# Editing a minibinder against the ThsB TIR-like domain

A single tryptophan sits in the binding site of this target, on a helix beside a set of strands rich in leucine, with several arginines around them. The target is the Thoeris protein ThsB TIR-like domain-containing protein from Marispirochaeta, and the binder is a 64-residue minibinder.

Target sequence: MGVYTSFQGRRALISPFRIHICYLQPIDQEYALLFQRLIRSDCLRCTDSSEITAGLPEAEVKDNHIRNAVATIVLVGPQTAASDQVDREIFASLMKTDRYLHTGLFGVLLPTCSAGSPSLVKRDIIPPRLADNLRSGFADLYLWREDAALVRAWFQRAVRKRDTILPDNRRPLLNPRPGHSFSFSFQKT

Starting binder: MIKLRLKTDDAKKTAKELAKNLKKRGIKAKISKVDKNIIEVDVPEPEPLPIDRHGLVIEFEIIR

This is the structural model for those sequences.
């Protein structure tokens, strides 16, 4: 049995809560705004990709926004997988911190991914770090829905898995830059 | 309810692996059709989309 039992005997997501919405700017911004509006009554603080800036105070934004979220939601459009910024935000959400807590993670396929006929979804449309975590079991993938109760259930599942499954964050960043790129310190068994 | 159609080289083998992975992951999706190169899957809300054991290498068509 995968234990989804909280310290109160049954895991429950308590409103309000903090989230981070990760998406390809500016292309998918309208969907990010719709998603925020849909969950407004449940969200104490909703941050998104537009709040992340290069330079000062990048570490503070990541530590105070992404890591304080109960989960990061990746809005997946047709071009999202190629985004270095989306990859960096997912990477930040999965970094091991002083407290071992990870931010939950799930993806939502935007309607733009299924507009064609036939609507084919292949691995390469999914951001590679999200796909790694679909494989690890840490993350899940959903179709876009405008139903707050369903979305709350998605968060509840992400939080339960966050506490019981280890994420896979071993992939190098999609576009590491010299001097400022992350270097993984590989842990030996 | 979401209905998906997945294409595969071997529907019987893929369906068997998918069913095993769905059970392992606690996903309540049901395989509703297996036919040579096609699998259909019923995904009740709020369940996540099915994925294979190697990640999402799935061609699917939404049919409902």
């Amino acid at each position: 049995m995968g234990v989804y039992t909280s310290f109160q005997g049954r895991r429950a997501l308590i409103s309000p809560f903090r989230i981070h919405i990760c998406y390809l700017q500016p292309i998918d911004q309208e969907y990010a705004l719709l998603f925020q509006r849909l969950i407004r009554s449940d969200c104490l603080r909703c941050t998104d990709s537009s709040e992340i800036t290069a330079g000062l105070p990048e570490a503070e934004v990541k530590d105070n926004h992404i890591r304080n979220a109960v989960a990061t939601i990746v809005l997946v459009g047709p071009q999202t997988a190629a985004s270095d910024q989306v990859d960096r935000e997912i990477f930040a959400s999965l970094m091991k911190t002083d407290r071992y807590l990870h931010t939950g993670l799930f993806g939502v396929l935007l309607p733009t991914c299924s507009a064609g006929s036939p609507s084919l979804v292949k691995r390469d449309i999914i951001p590679p770090r999200l796909a790694d975590n679909l494989r690890s079991g840490f993350a899940d993938l959903y179709l876009w829905r405008e139903d707050a109760a369903l979305v709350r259930a998605w968060f509840q599942r992400a939080v339960r898995k966050r506490d019981t499954i280890l994420p896979d964050n071993r992939r190098p960043l999609l576009n590491p830059r010299p001097g400022h790129s992350f270097s993984f310190s590989f842990q030996k068994t | 309810m979401i209905k998906l159609r997945l294409k595969t080289d071997d529907a019987k083998k893929t369906a068997k692996e998918l069913a095993k992975n769905l059970k392992k992951r606690g996903i309540k999706a049901k395989i509703s059709k297996v036919d040579k190169n096609i699998i259909e899957v019923d995904v009740p809300e709020p369940e996540p989309l099915p994925i294979d054991r190697h990640g999402l290498v799935i061609e699917f068509e939404i049919i409902r």

All structures and outcomes here are computed by a prediction model, and real binding may differ. Each mutant is compared with the working design, the best binder up to that point. Residues numbered 64 or below belong to the binder, and all higher numbers below refer to the target.

## R25Q + L49A + E61K

The binder's helical Arg25 hydrogen-bonds to the target's backbone at Leu134 and Arg135. Leu49, in a loop, pairs its backbone with Leu141 and rests on Leu141, Tyr142 and Leu143. Glu61, on a strand, lies against Pro118. How would you characterise binding after these edits?

Prediction: Severely impaired. The model cannot place the mutant with confidence. Glutamine lacks arginine's reach and alanine covers little hydrophobic surface, but no single edit can be blamed.

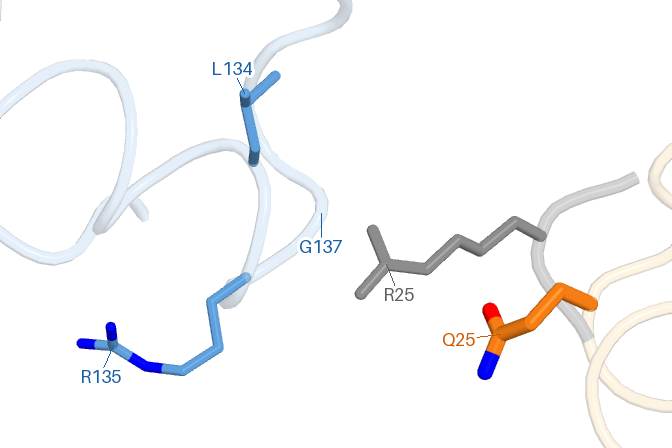
R25Q overlaid on the earlier pose near target Leu134 and Arg135, with the old side chain gray, the new one orange and target residues blue. Here and below, any dashes link polar atoms that lie close in one sampled model; the description keeps to bonds found in a majority of the models.

## I51R

The binder's loop residue Ile51 leans on the target's Leu134. Does I51R help, hurt, or stay neutral?

Prediction: Neutral. Arg51 still meets Leu134, hydrogen-bonds to the backbone of Leu134 and Ala139, and forms a salt bridge with Asp140. It also approaches the positive Arg157 and Lys161, whose repulsion may cancel the gain.

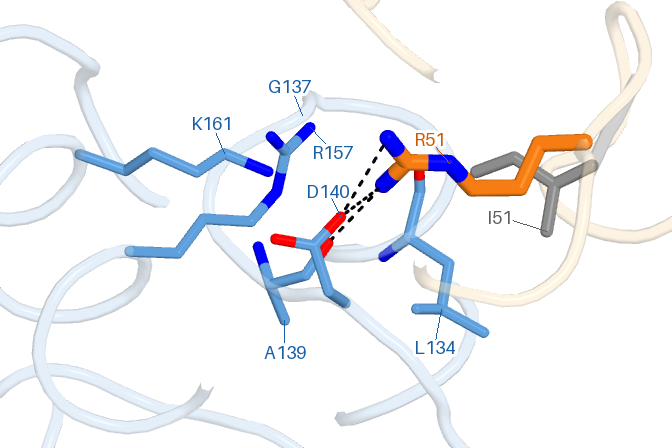
I51R with target Leu134, Ala139, Asp140, Arg157 and Lys161.

## I2F + L49A + G55D

The binder's Ile2, on its first strand, joins Leu49 in covering the target's Leu143. Gly55, in a loop, grazes Ala131 and Arg135. Is binding tighter or looser after these edits?

Prediction: Much looser. No reliable pose emerges. L49A is common to this mutant and the first, which casts suspicion on shrinking the leucine without isolating it.

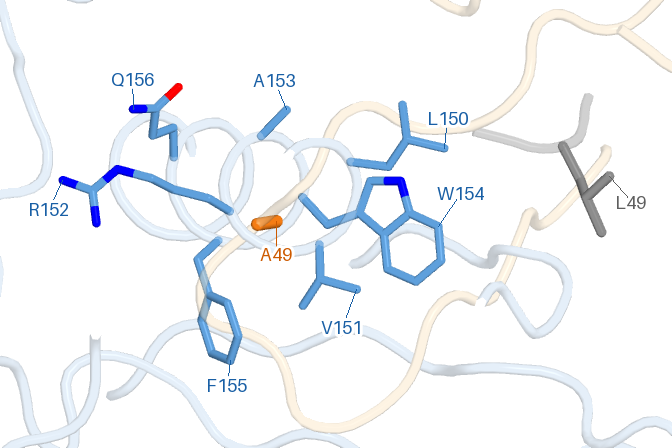
L49A overlaid on the earlier pose, with target residues Leu150 to Gln156.

## I51F + L56E + I58F

All three positions lie in a binder loop: Ile51 on the target's Leu134, Leu56 brushing Arg123, and Ile58 brushing Val121. Are these edits likely to reinforce the interaction?

Prediction: No, it is likely left as is. Phe51 takes over the Leu134 contact, Glu56 finds no lasting partner, and Phe58 remains peripheral. The larger rings appear to add little useful packing.

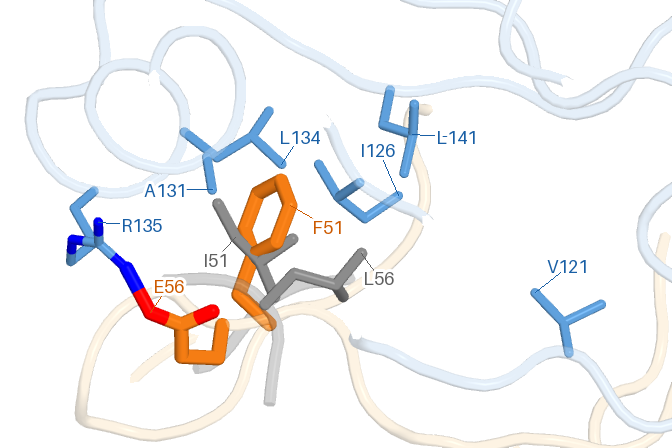
I51F and L56E with target Val121, Ile126, Leu134, Arg135 and Leu141.

## H54Q + F60E

The binder's loop residue His54 skims the target's Arg135, while Phe60, on the last strand, sits against Val121. What becomes of binding with this pair?

Prediction: It is badly impaired. The placement becomes uncertain. A carboxylate is a poor partner for valine, so F60E is the likelier cause, though H54Q may contribute.

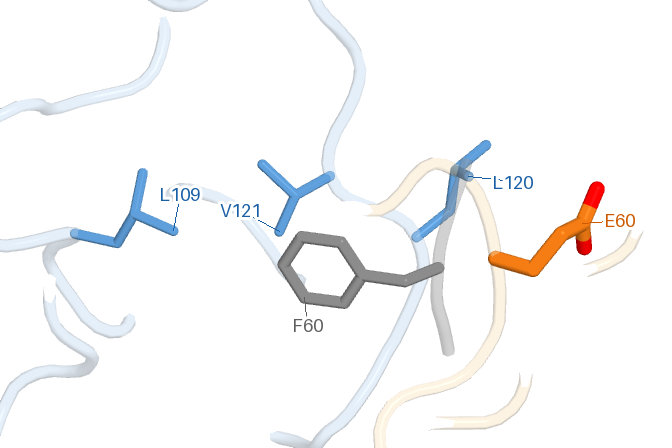
F60E with target Leu109, Leu120 and Val121.

## E47Q

The binder's Glu47, in a loop, makes only glancing contact with the target's Tyr142. How does E47Q rate: helpful, harmful, or neutral?

Prediction: Helpful. Gln47 is just as marginal, but the backbone of Gly26 gains a hydrogen bond to Arg157, and Glu45 now packs against its salt-bridge partner Arg145. Removing a charge may let the loop settle, although the contacts at position 47 do not explain the gain. E47Q enters the working design.

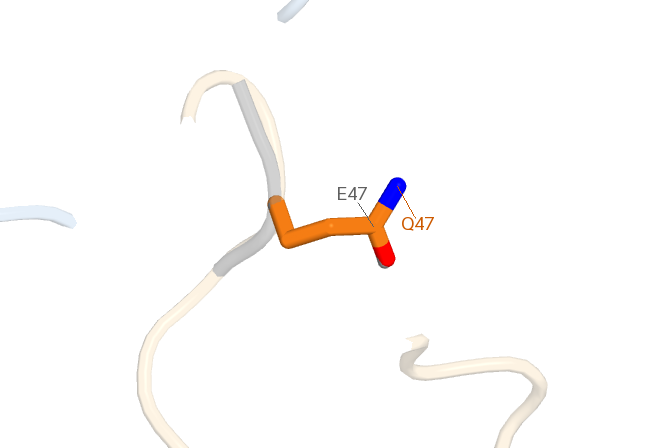
E47Q, with no target residue near enough to be drawn.

## L49M + L56W

The binder's Leu49 lies along the target strand from Leu141 to Leu143, and Leu56 just reaches Arg123. Tighter or looser after these edits?

Prediction: Looser. Met49 preserves the backbone pairing and packing, and Trp56 settles against Arg123 and Arg135, so the contacts do not account for the decline. Methionine's flexibility or tryptophan's bulk may carry a cost.

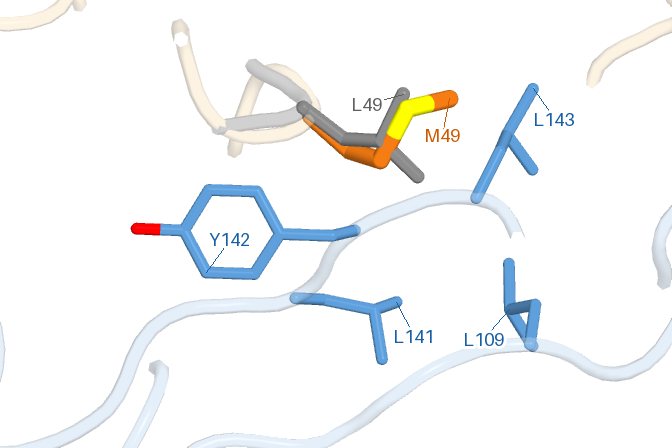
L49M with target Leu109, Leu141, Tyr142 and Leu143.

## P46Y + G55R + I62L

The binder's loop residue Pro46 rests on the target's Ala153, with a backbone hydrogen bond to Trp154. Gly55 passes near Ala131, Leu134 and Arg135, and Ile62, on the last strand, covers Leu143. Should these edits reinforce the interaction?

Prediction: No, they likely undermine it. Tyr46 loses proline's contacts and only grazes the surface, Arg55 brushes the like-charged Arg123, and Leu62 trades Leu143 for backbone pairing with Ser119. New contacts elsewhere apparently fail to make up for these changes.

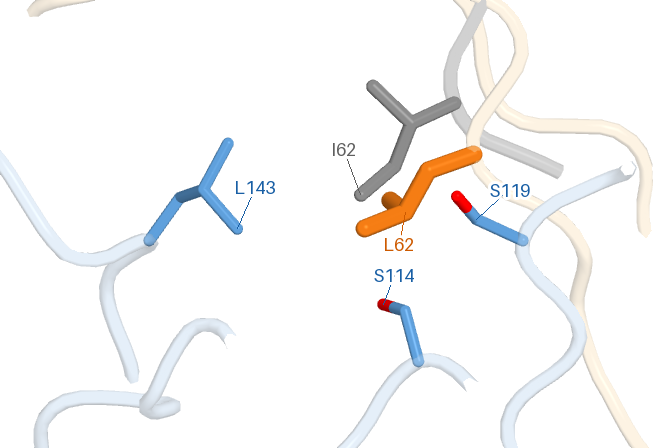
I62L with target Ser114, Ser119 and Leu143.

## G26L + P48E + L56K

The backbone of the binder's Gly26 hydrogen-bonds to the target's Arg157. Pro48 nestles against Asp140, Tyr142 and Arg157, and Leu56 skirts Arg123. How would you describe binding after these loop edits?

Prediction: Greatly impaired. The mutant has no convincing pose. Each edit could be at fault: leucine restricts a glycine backbone, glutamate brings negative charge toward Asp140, and lysine brings positive charge toward Arg123.

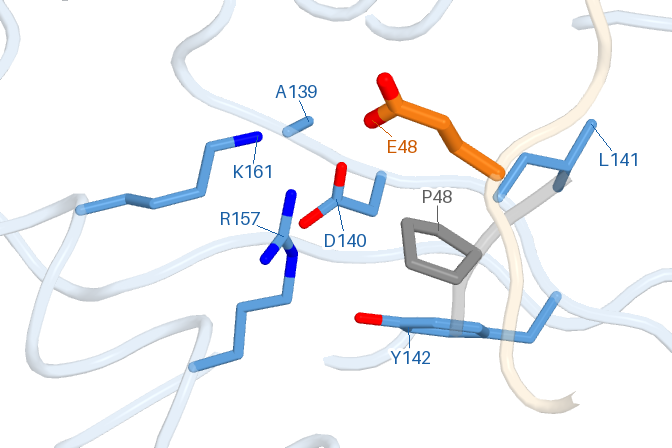
P48E with target Asp140, Tyr142, Arg157 and Lys161.

## L49V + L56Q + F60Y

The binder's Leu49 and Phe60 each combine backbone pairing with hydrophobic contact, at the target's Leu141 and Val121 respectively. Leu56 is at the edge of Arg123. Do these edits help, hurt, or make no difference?

Prediction: They hurt greatly. The binder no longer docks with confidence. Valine has less reach than leucine, and tyrosine adds a hydroxyl in hydrophobic surroundings, so either seemingly mild swap could be responsible.

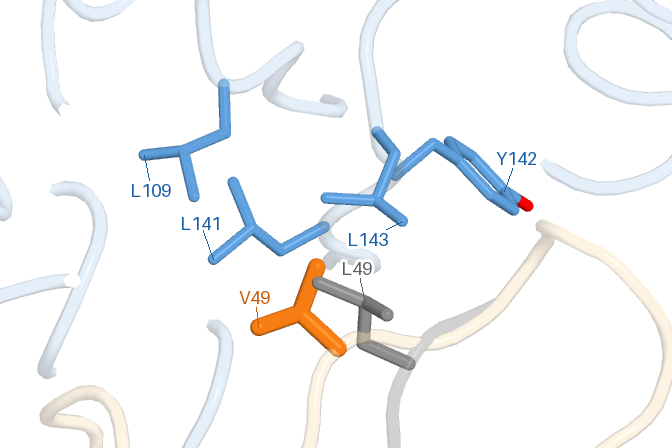
L49V with target Leu109, Leu141, Tyr142 and Leu143.

## P46D + E61L

The binder's Pro46 meets the target helix at Ala153 and Trp154, and Glu61 touches Pro118. Does this pair tighten or loosen binding?

Prediction: It loosens binding. Asp46 gives up both partners for Leu150, while Leu61 keeps Pro118 and adds Leu120. The extra hydrophobic contact brings no net benefit, and which edit costs more is unclear.

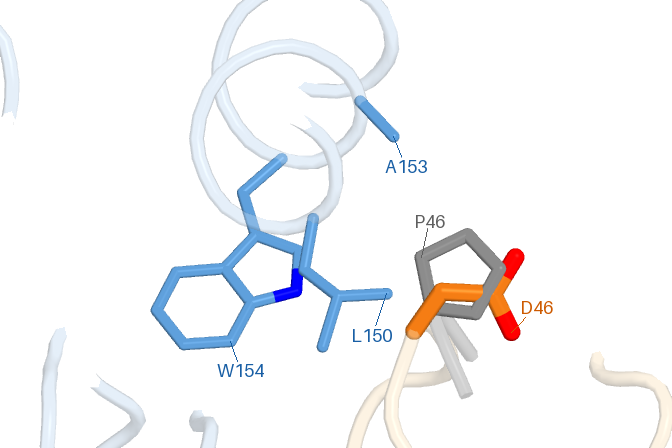
P46D with target Leu150, Ala153 and Trp154.

## V57D

The binder's loop residue Val57 has no persistent contact with the target. Is V57D likely to reinforce the interaction?

Prediction: No, it likely stays as it is. Asp57 forms a salt bridge with Arg123, but other contacts shift, including the loss of Pro46's hydrogen bond to Trp154. An exposed ion pair competes with water and may be worth little here.

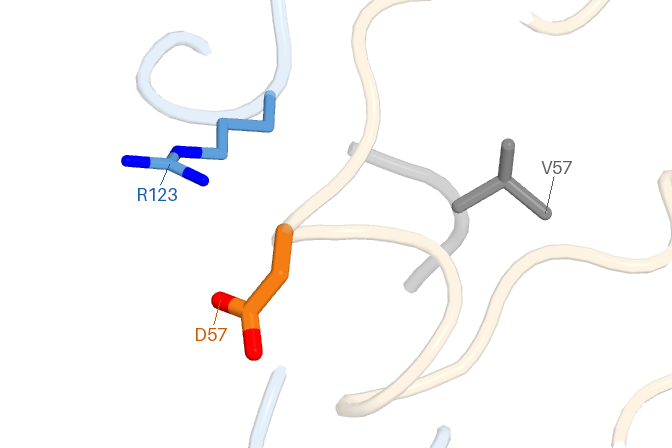
V57D beside target Arg123, with the old binder overlaid on the new pose.

## H54Y

In the working design, the backbone of the binder's His54 hydrogen-bonds to the target's Arg135. How would you characterise the effect of H54Y?

Prediction: Binding is essentially unchanged. Tyr54 loses that bond and merely brushes Arg135, suggesting that the interface depends little on it.

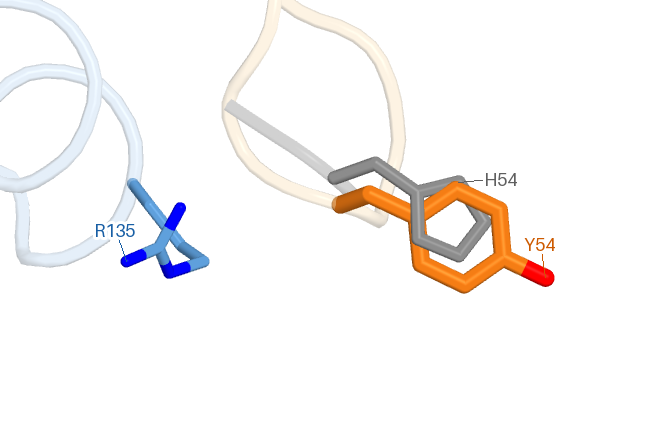
H54Y beside target Arg135.

## L49H + I51P

The binder's Leu49 runs alongside the target's Leu141, Tyr142 and Leu143, with Ile51 nearby on Leu134. Helpful, harmful, or neutral?

Prediction: Very harmful. No dependable complex is found. Histidine puts a polar ring on a hydrophobic surface, and proline constrains the loop and removes a backbone hydrogen-bond donor. Either could upset the pairing with Leu141.

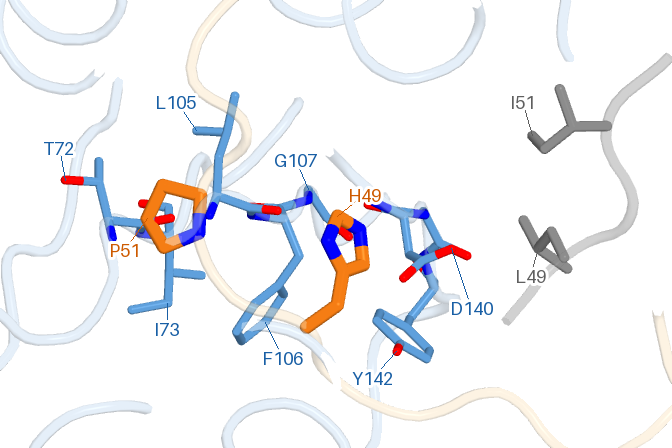
L49H and I51P overlaid on the earlier pose, with target Phe106, Asp140, Leu141 and Tyr142.

## P48E + I51N

The binder's Pro48 fits against the target's Asp140, Tyr142 and Arg157, and Ile51 contacts Leu134. Tighter or looser with these edits?

Prediction: Far looser. The pose is again unresolved. Both mutants carrying P48E fare this way, hinting that the compact, rigid proline matters. Asparagine may also lack the nonpolar reach that isoleucine, phenylalanine and arginine offer at position 51.

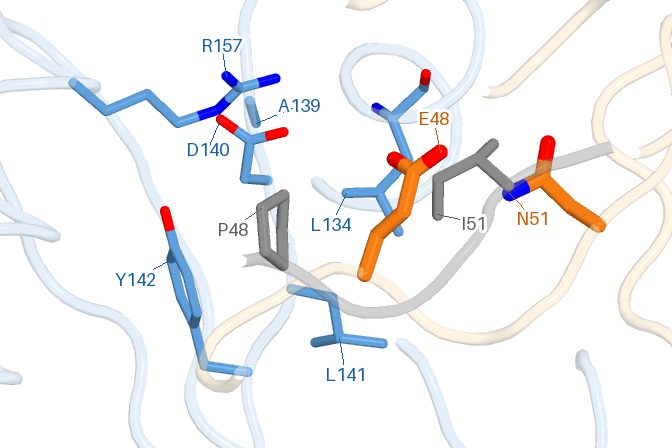
P48E and I51N overlaid on the earlier pose, with target Leu134, Asp140, Tyr142 and Arg157.

## P46D + R53Y

The binder's Pro46 contacts the target's Ala153 and Trp154, while Arg53, further along the loop, has no regular partner. Is this pair likely to reinforce the interaction?

Prediction: Yes, it is likely reinforced. Asp46 sits only lightly on the surface, but Tyr53's backbone hydrogen-bonds to Arg135. Gly55 gains a backbone bond to Arg123, Phe60 reaches Leu109 and Glu61 reaches Leu120, while Gly26 loses its bond to Arg157.

Removing positive charge may suit this arginine-rich site. P46D also appears in the less favorable mutant with E61L, so its partner edit seems to matter, but neither edit is tested alone. Both join the working design.

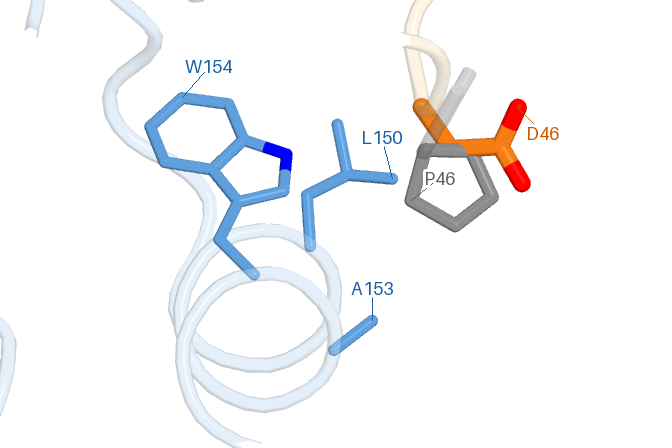
P46D with target Leu150, Ala153 and Trp154.

## N21E + I58D

The binder's helical Asn21 makes no sustained target contact, and Ile58 now pairs backbone to backbone with the target's Arg123. What happens to binding after these edits?

Prediction: It is about the same. Glu21 remains unengaged and Asp58 keeps the pairing, although Gly55 and Glu61 lose their recent gains. A backbone contact can plausibly tolerate quite different side chains.

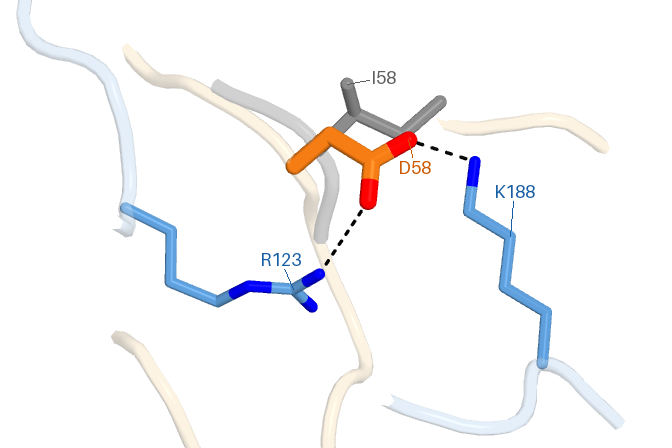
I58D with target Arg123 and Lys188.

## I27V + V57D + I58D

The binder's loop residue Ile27 grazes the target's Arg157, while Val57 and Ile58 both hydrogen-bond to Arg123 through their backbones. Do these edits help, hurt, or stay neutral?

Prediction: They help. All three positions keep their contacts. Gly26 regains Arg157, Ile51 gains a backbone bond to Arg123 and Asp52 packs on Leu134, though Gly55 lets go of Arg123 and Phe60 of Leu109.

The adjacent aspartates may complement the positive surface. Neither brings a gain in the earlier mutants, however, so the combination, I27V or the changed background could be responsible. All three edits are kept.

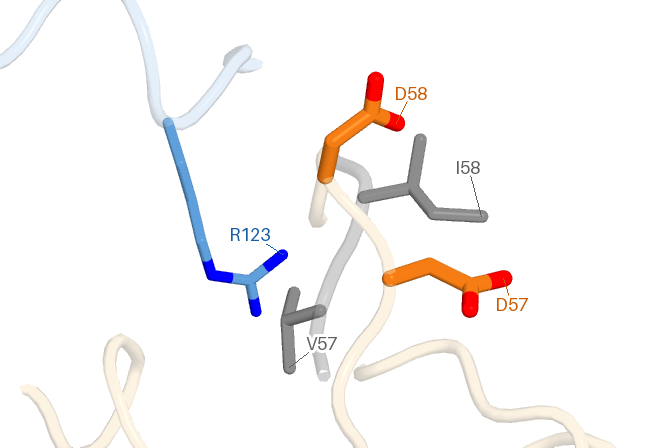
I58D and V57D beside target Arg123.

## What the target wants from a binder

The best design overall carries I27V + P46D + E47Q + R53Y + V57D + I58D. It has a confidently modelled interface and is predicted to bind far better than the starting binder.

Final binder: MIKLRLKTDDAKKTAKELAKNLKKRGVKAKISKVDKNIIEVDVPEDQPLPIDYHGLDDEFEIIR

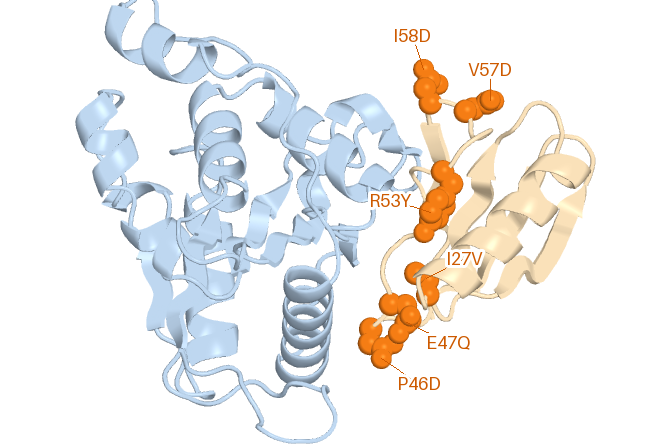
The whole final complex, with the target pale blue, the binder pale orange and the side chains that differ from the start as orange spheres.

The predictions favor backbone pairing along two stretches of the target, supported by hydrophobic packing. In one, the binder's Leu49 pairs with Leu141, flanked by a compact Pro48 against Tyr142 and a side chain with nonpolar reach at position 51. In the other, binder residues 58, 60 and 62 pair with Arg123, Val121 and Ser119. Phenylalanine suits position 60, and Ile62 joins Ile2 in covering Leu143.

Around this core, the predictions favor keeping the binder's Arg25 to reach the backbone of Leu134 and Arg135, and Gly26 beside Arg157. Acidic side chains at 45 and 52 meet Arg145 and Arg135. A neutral glutamine is preferred to glutamate at 47, while Asp46, Tyr53, Asp57 and Asp58 are favored only as parts of combinations.

The edits to avoid, on these predictions, are replacements of Pro48, Leu49 or Phe60. Every mutant that includes one fares worse, though always alongside other edits. An added salt bridge or a bulkier side chain at the periphery is not in itself expected to strengthen binding.